# Varying a minibinder against a DUF4926 protein

A surface that mixes charged side chains, exposed backbone and nonpolar groups sets a binder a problem of balance. Covering nonpolar atoms releases water favorably, but any polar group buried along with them needs a new partner. Such a site occurs on our target, a DUF4926 domain-containing protein from Planctomycetaceae.

Target sequence: MGKKASSTIKAGSNIQVKEGICVPEFPEISCEGWTGMVVEVRGKKVSERTYILEWDDETEQKMPAAYKSQCEEQGLFFKMACLPGDALTLLEG

Starting minibinder, 63 residues: SVLEQIVDLMEIMEPKMNKHSRRYVKEYFDEYIEKLKKGEDVEKVSEKFLLFLKNFYEQFVAN

This is the structural model for those sequences.
Amino acid sequence: MGKKASSTIKAGSNIQVKEGICVPEFPEISCEGWTGMVVEVRGKKVSERTYILEWDDETEQKMPAAYKSQCEEQGLFFKMACLPGDALTLLEG
Amino acid sequence: SVLEQIVDLMEIMEPKMNKHSRRYVKEYFDEYIEKLKKGEDVEKVSEKFLLFLKNFYEQFVAN
């Protein structure tokens, strides 16, 4: 009997991005393995929810310089992200 | 004007932001004000701040 990871992800949850997931704004840039915390949950249905994330310091240090540069050029904020629940794994600490 | 758009957008964003978003927007706003105090190019600095606000709003506030 396994856990329902998506049903337990809430504000304050620590998460890790699943394999194969790329940054929505720059599909050529992988965010696989990035870690952070959920700061807000949006959406009524679990299958349609999106999660506003704040990346941790470890993730900010390993982010490709190209990603940070592209964000700066386009006026995007690289310290936060918005991803669907099926892109995320709940971390237990 | 760019300045008018900044004021208008911040007014739209204010009631919709969570605490985390407000903190980051305030940090960028304070940095923007500091650049103006240092005498950086008002037009360039303001345009860059407005671009940040528009994108931040669409990414994290409007949804």

The target's strands present Val39, Arg42, Ile52, Glu54, Met80 and Ala81. A helix supplies Glu72, Glu73 and Gln74, and loops add Glu25, Gly75, Leu76, Phe77 and Lys79. The binder meets this surface mainly with its second and third helices.

Every effect below comes from comparing modelled complexes, so structures and outcomes alike are computed, not measured. Each trial makes a mutation in the running best, initially the starting design, and is judged against it.

## Trial 1: F60M

For binding to the target, F60M is predicted to be very harmful. Phe60, in the binder's third helix, rests against target Ile52, Phe77, Met80 and Ala81, while its backbone hydrogen-bonds to Arg42. With methionine, the binder cannot be placed reliably. A flexible chain seems a poor substitute for a flat ring here, and Phe60 stays.

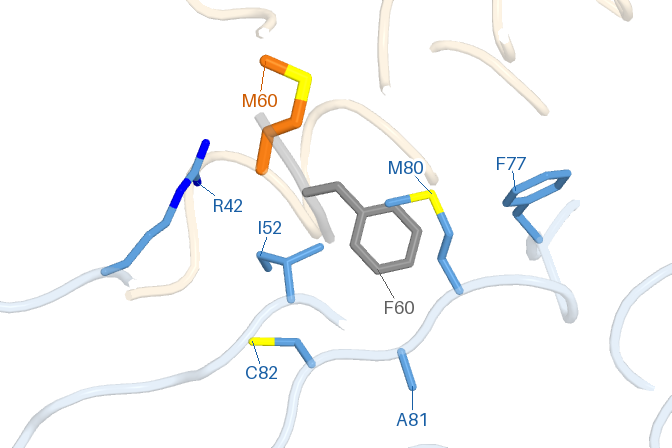
F60M laid onto the earlier pose, with the old side chain gray, the new one orange, and target residues, including Ile52, Phe77 and Met80, blue. Throughout, dashed lines are the polar contacts of just the one model drawn; the discussion ignores those that don't recur across predictions.

## Trial 2: F56L

If the binder is given F56L, it is expected to bind far worse. Phe56, a helical turn before Phe60, lies against target Phe77 and Met80. The leucine variant has no dependable modelled position. Leucine keeps the nonpolar character but probably lacks the reach and shape of the ring, so Phe56 is retained.

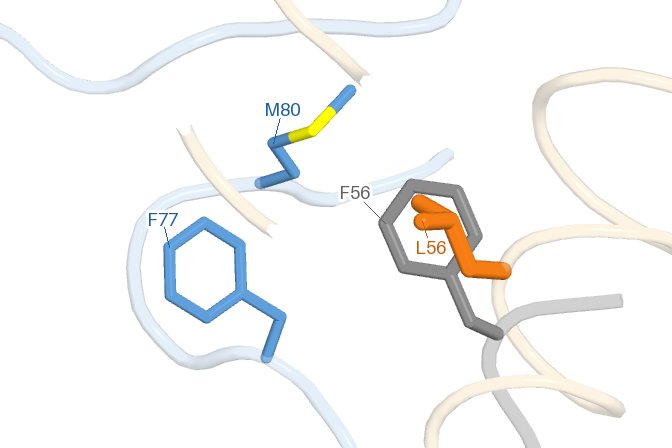
F56L beside target Phe77 and Met80.

## Trial 3: R23N

Swapping in R23N leaves predicted binding about the same. Arg23, in the binder's second helix, forms a salt bridge with target Glu54, whereas the shorter, neutral asparagine makes no lasting contact. The bridge may contribute little, as often happens when water competes for both charges. The running best keeps Arg23.

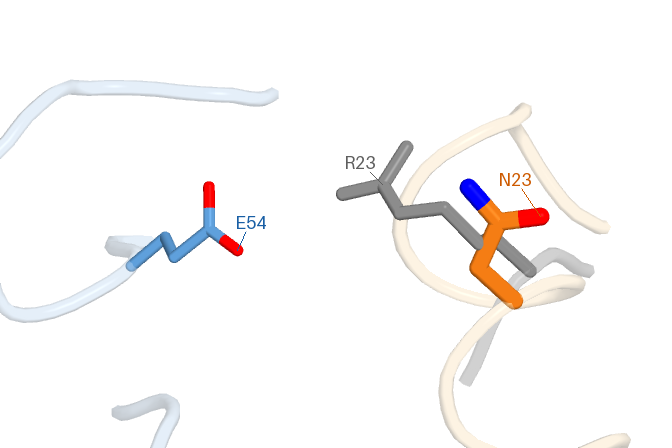
R23N with target Glu54.

## Trial 4: N55R

As a variant of the running best, N55R is a weaker predicted binder. Asn55, in the binder's third helix, hydrogen-bonds to the backbone of target Gln74 and Gly75 and touches Gly75 and Leu76. Arginine leaves the docking uncertain. A short amide plausibly fits this stretch of backbone better than a long, charged chain, and Asn55 remains.

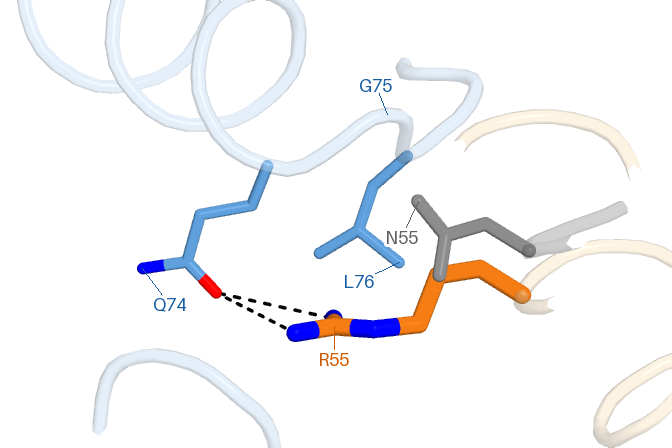
N55R alongside target Gln74, Gly75 and Leu76.

## Trial 5: Q59V

The prediction for Q59V is a poorer binder. Gln59, late in the binder's third helix, hydrogen-bonds to target Glu25 and leans on Leu76. No trustworthy arrangement emerges with valine. Its short hydrocarbon side chain cannot donate a hydrogen bond, which may explain the loss, and the mutation is dropped.

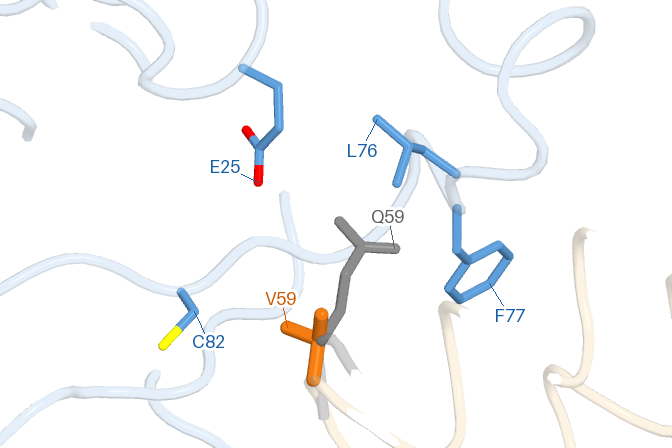
Q59V with target Glu25, Leu76, Phe77 and Cys82.

## Trial 6: Y24G

For modelled binding, Y24G is beneficial. Tyr24, in the binder's second helix, hydrogen-bonds to target Glu54 and presses against Glu54, Phe77 and Met80. Glycine only grazes Phe77. Elsewhere, binder Glu27 gains a salt bridge with target Lys79, although binder Glu31 comes near the like charge of target Glu72. Binder Asn55 and Phe60 lose their packing against target Gly75 and Phe77, respectively.

Glycine gives up contacts and usually destabilizes helices, so the gain needs another explanation. Perhaps removing the bulky ring lets the helix settle more comfortably against the target. Y24G is carried forward.

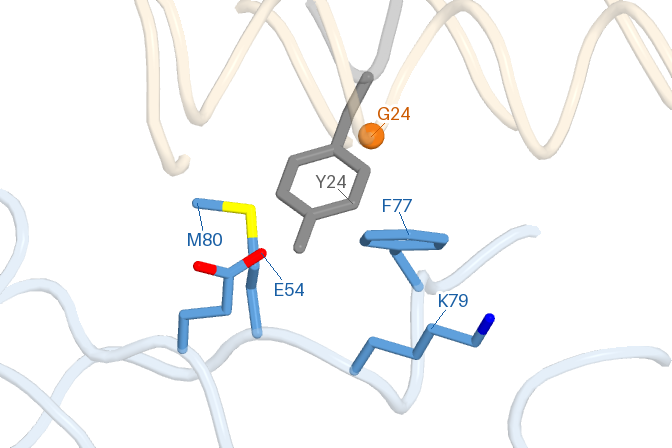
Y24G with target Glu54, Phe77, Lys79 and Met80.

## Trial 7: K35M

Given K35M, the binder is expected to bind worse. In the running best, Lys35 of the second helix forms a salt bridge with target Glu72. Methionine is similar in length but uncharged, and holds no persistent contact. The lost attraction is the likely cause, and Lys35 stays.

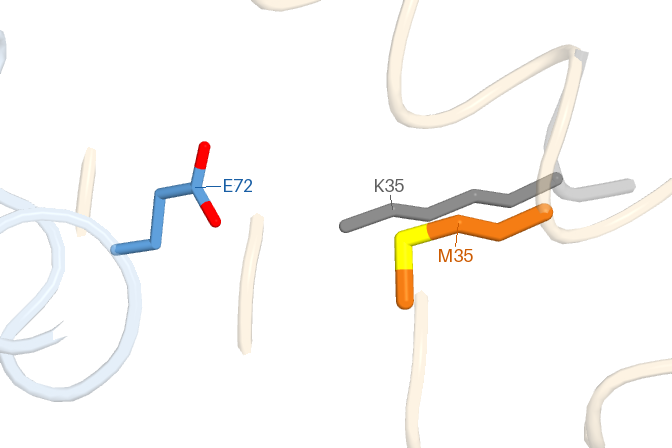
K35M near target Glu72.

## Trial 8: F60L

Swapping in F60L makes a much weaker predicted binder. Binder Phe60 now covers target Ile52, Met80 and Ala81, with its backbone still bonded to Arg42. The leucine variant finds no convincing placement. Together with F60M, this suggests that hydrophobicity alone does not satisfy the patch. Phe60 is kept.

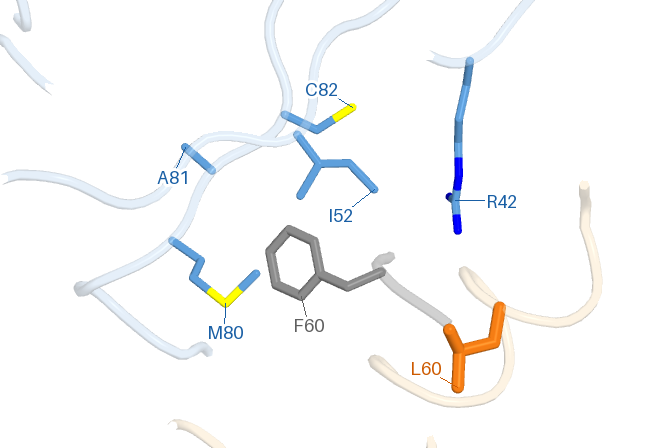
F60L laid onto the earlier pose, with target Arg42, Ile52, Met80, Ala81 and Cys82.

## Trial 9: K48H

As a variant of the running best, K48H is computed to be a stronger binder. Lys48, in the binder's third helix, only brushes target Glu72 and Glu73. Histidine hydrogen-bonds to the backbone of Glu72 and sits against Glu73. A compact ring with a defined partner appears more useful here than a mobile positive charge. K48H joins Y24G in the running best.

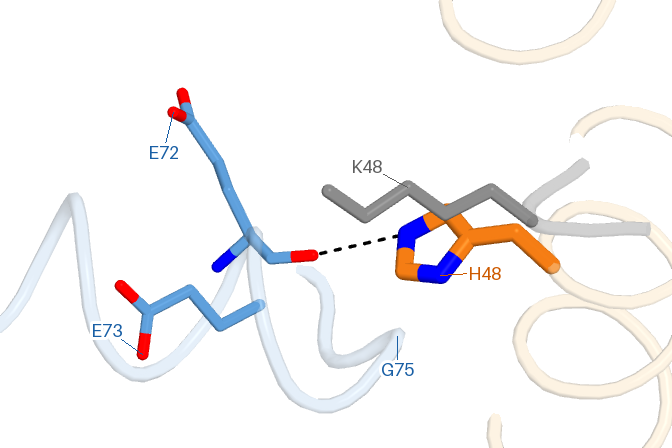
K48H with target Glu72, Glu73 and Gly75.

## Trial 10: F52Q

The prediction for F52Q is a better binder. Phe52, in the binder's third helix, contacts target Gly75 and Phe77, while glutamine keeps only Gly75. The gains appear in the second helix: binder Tyr28 now hydrogen-bonds to the backbone of target Leu76 and Phe77, and binder Glu27 meets Phe77. Binder His48 no longer rests on target Glu73.

Removing the ring may give its neighbors room to engage the target loop. The running best becomes Y24G+K48H+F52Q.

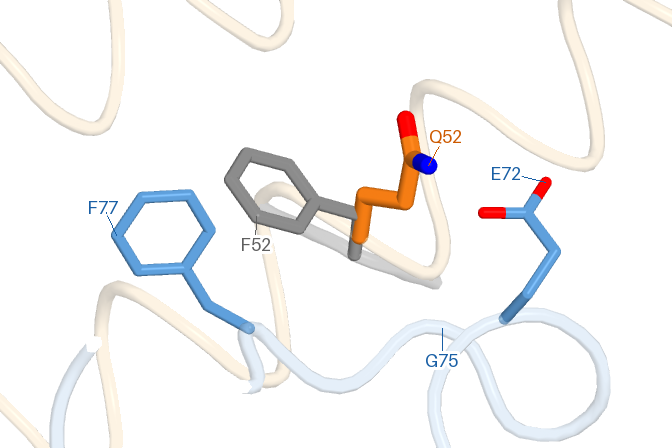
F52Q with target Glu72, Gly75 and Phe77.

## Trial 11: Y28K

For predicted binding, Y28K is harmful. Binder Tyr28 lies on target Phe77 and bonds to the loop backbone. Lysine still touches Phe77 but exchanges those hydrogen bonds for a salt bridge with target Glu72, while binder Asn55 regains packing against target Gly75. The new contacts apparently do not repay the old, so Tyr28 remains.

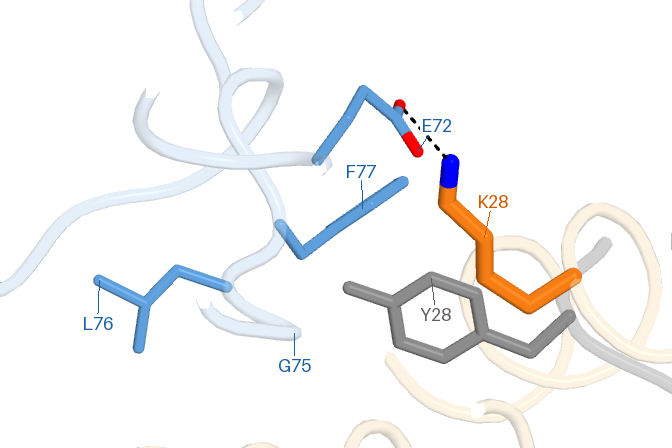
Y28K beside target Glu72, Gly75, Leu76 and Phe77.

## Trial 12: Q59I

If the binder receives Q59I, it is expected to bind far worse. Binder Gln59 now hydrogen-bonds to target Glu25 through its side chain and to Arg42 through its backbone. Isoleucine preserves only the backbone bond. As with valine, a branched hydrocarbon seems unable to replace the amide as a partner for Glu25. Gln59 stays.

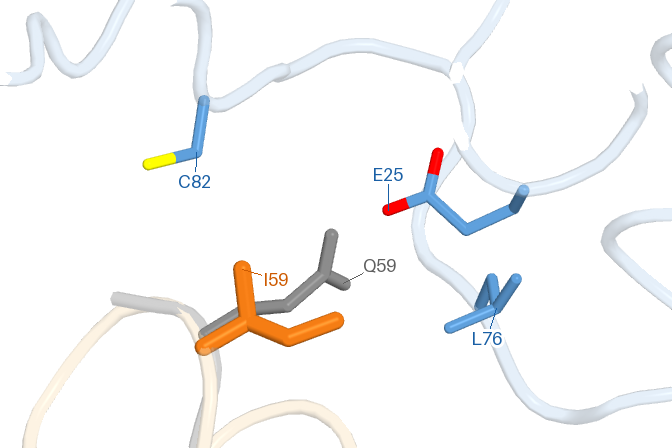
Q59I with target Glu25, Leu76 and Cys82.

## Trial 13: Y28E

Swapping in Y28E greatly weakens modelled binding. Binder Tyr28 engages target Leu76 and Phe77, but the glutamate variant is placed too uncertainly for contacts to be read. Like lysine, glutamate lacks the ring and hydroxyl. It may also repel target Glu72, which would account for the larger penalty. The mutation is set aside.

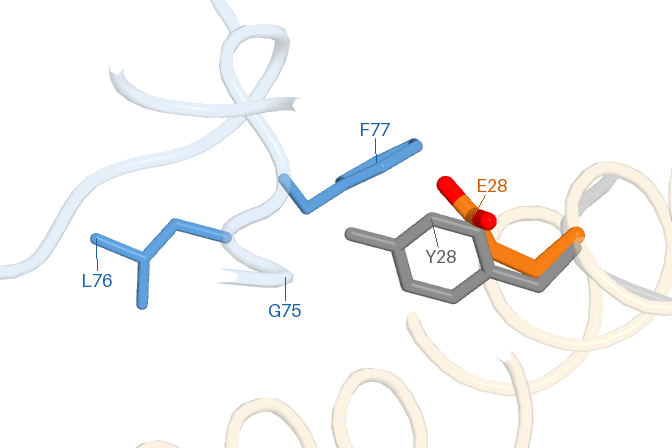
Y28E laid onto the earlier pose, with target Gly75, Leu76 and Phe77.

## Trial 14: V61Q

As a variant of the running best, V61Q is a far weaker predicted binder. Val61 ends the binder's third helix, where its backbone hydrogen-bonds to target Arg42. The glutamine variant yields no reliable complex. Since glutamine offers the same backbone atoms, the contacts do not explain the loss. Val61 is retained.

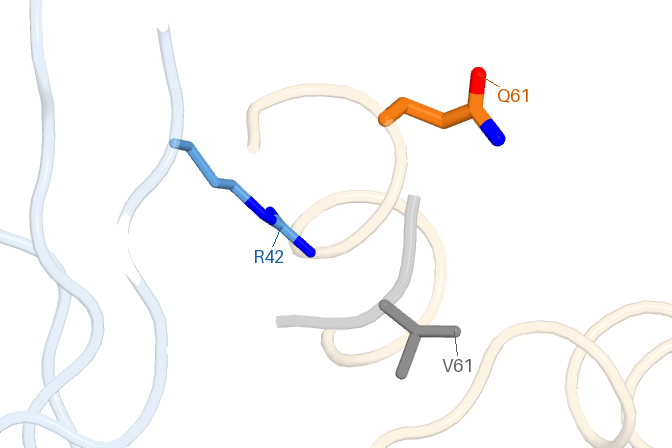
V61Q laid onto the earlier pose, near target Arg42.

## Trial 15: E31F

The prediction for E31F is a much poorer binder. Glu31, in the binder's second helix, has no regular partner on the target, yet phenylalanine leaves the binding geometry unresolved. No lost contact accounts for this, though a large nonpolar ring may be unwelcome in polar surroundings. Glu31 stays.

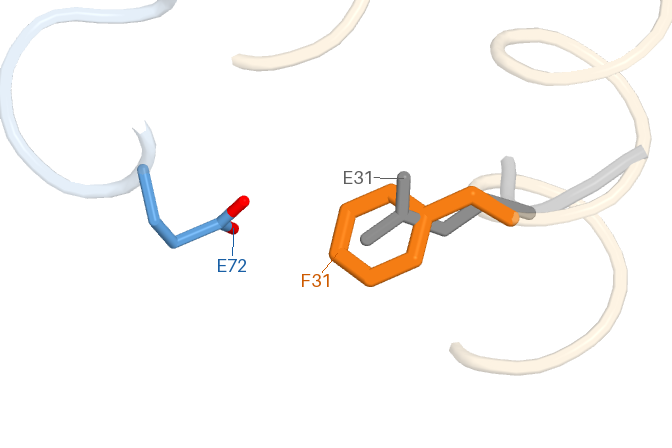
E31F laid onto the earlier pose, with target Glu72.

## Trial 16: K35E

For binding to the target, K35E is computed to be very harmful. Binder Lys35 no longer holds a steady contact in the running best, and glutamate makes none either. The binder nevertheless shifts, and its His48 loses the bond to the backbone of target Glu72. Read with K35M, this suggests that positive charge helps near the acidic target helix, even at a distance. Lys35 is kept.

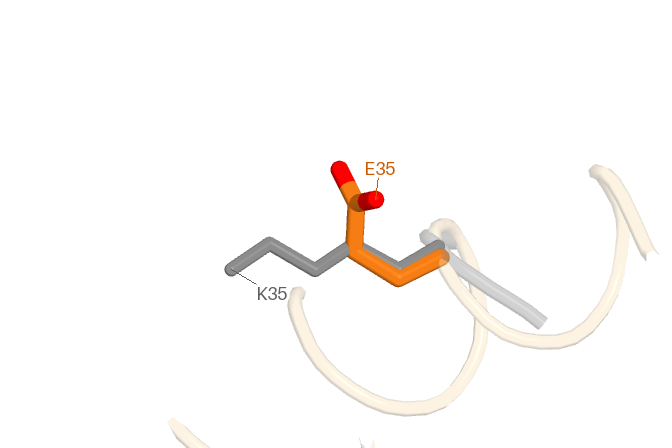
K35E, with the old binder laid onto the new pose and no target residue close enough to draw.

## Trial 17: F60Y

Given F60Y, the binder is expected to bind about as well as before. Tyrosine preserves the packing against target Ile52, Met80 and Ala81 and the backbone bond to Arg42, and adds hydrogen bonds to the backbone of Met80 and Ala81. The ring, absent from methionine and leucine, seems to be what matters, while the new bonds may merely offset dehydrating the hydroxyl. Phe60 remains in the running best.

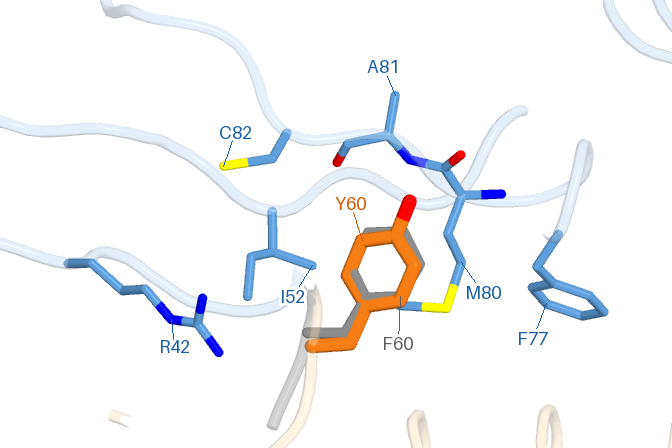
F60Y among target residues including Arg42, Ile52, Met80 and Ala81.

## Trial 18: E31N

Swapping in E31N leaves a roughly equal predicted binder. Neither glutamate nor asparagine at binder position 31 keeps in contact with the target. The negative charge therefore appears neither necessary nor costly, and the running best is unchanged.

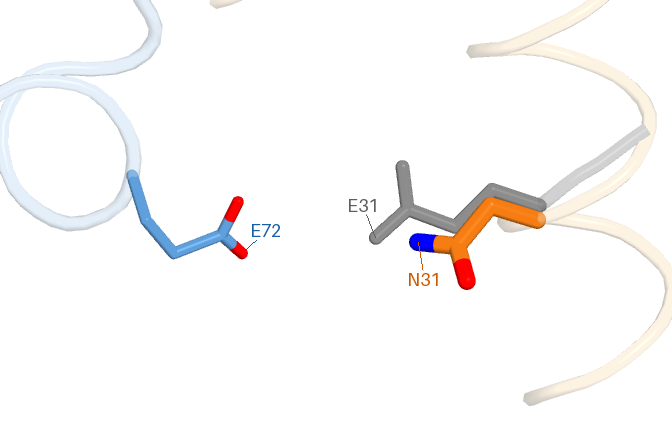
E31N with target Glu72.

## Trial 19: E31R

As a variant of the running best, E31R is predicted to be about equally effective. Arginine forms a salt bridge with target Glu72 where binder Glu31 has no stable contact. As in R23N, a visible ion pair makes little difference. The position seems to accept polar side chains of any charge, and Glu31 stays.

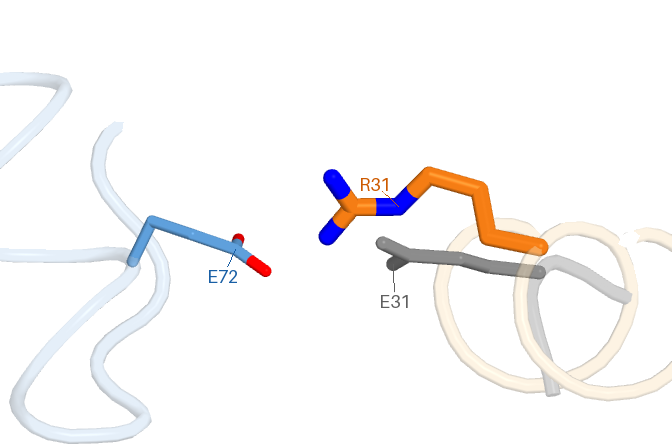
E31R with target Glu72.

## The overall best: Y24G+K48H+F52Q

The highest-ranked design carries Y24G+K48H+F52Q. It is predicted to bind far better than the start, and its interface is modelled with confidence.

Final sequence: SVLEQIVDLMEIMEPKMNKHSRRGVKEYFDEYIEKLKKGEDVEKVSEHFLLQLKNFYEQFVAN

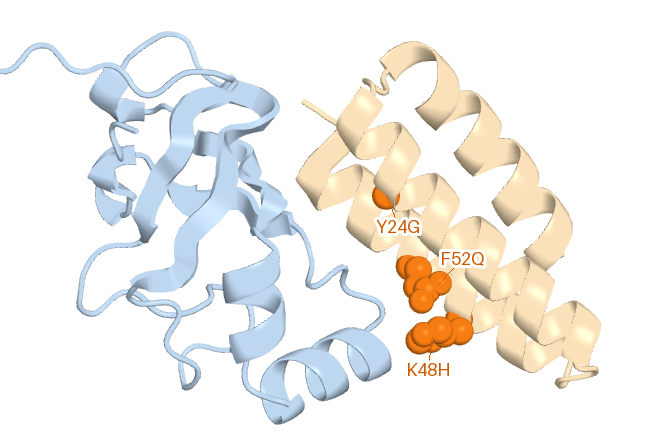
The whole final complex, with the target pale blue, the binder pale orange, and side chains that differ from the start as orange spheres.

## What this target wants from a binder

The predictions favor aromatic rings on the binder's third helix: Phe56 against target Phe77 and Met80, and phenylalanine or tyrosine at position 60 over target Ile52, Met80 and Ala81. They also favor polar groups that meet the target's backbone between Glu72 and Phe77, supplied by binder Tyr28, His48 and Asn55. Binder Gln59 provides an amide for target Glu25, and the backbone of binder residues 59 to 62 holds target Arg42.

Bulk does not help everywhere. Glycine at binder position 24 and glutamine at 52 are preferred to the original rings, possibly because they let binder Glu27 and Tyr28 engage the target loop. Positive charge is favored at position 35, whereas salt bridges from positions 23 and 31 appear optional.

In the binder, the predictions argue against aliphatic replacements at 56 and 60, branched hydrocarbons at 59, charged residues at 28 and arginine at 55. They also disfavor removing or reversing the charge at 35, and placing phenylalanine at 31 or glutamine at 61, so even a side chain with no direct target contact deserves care.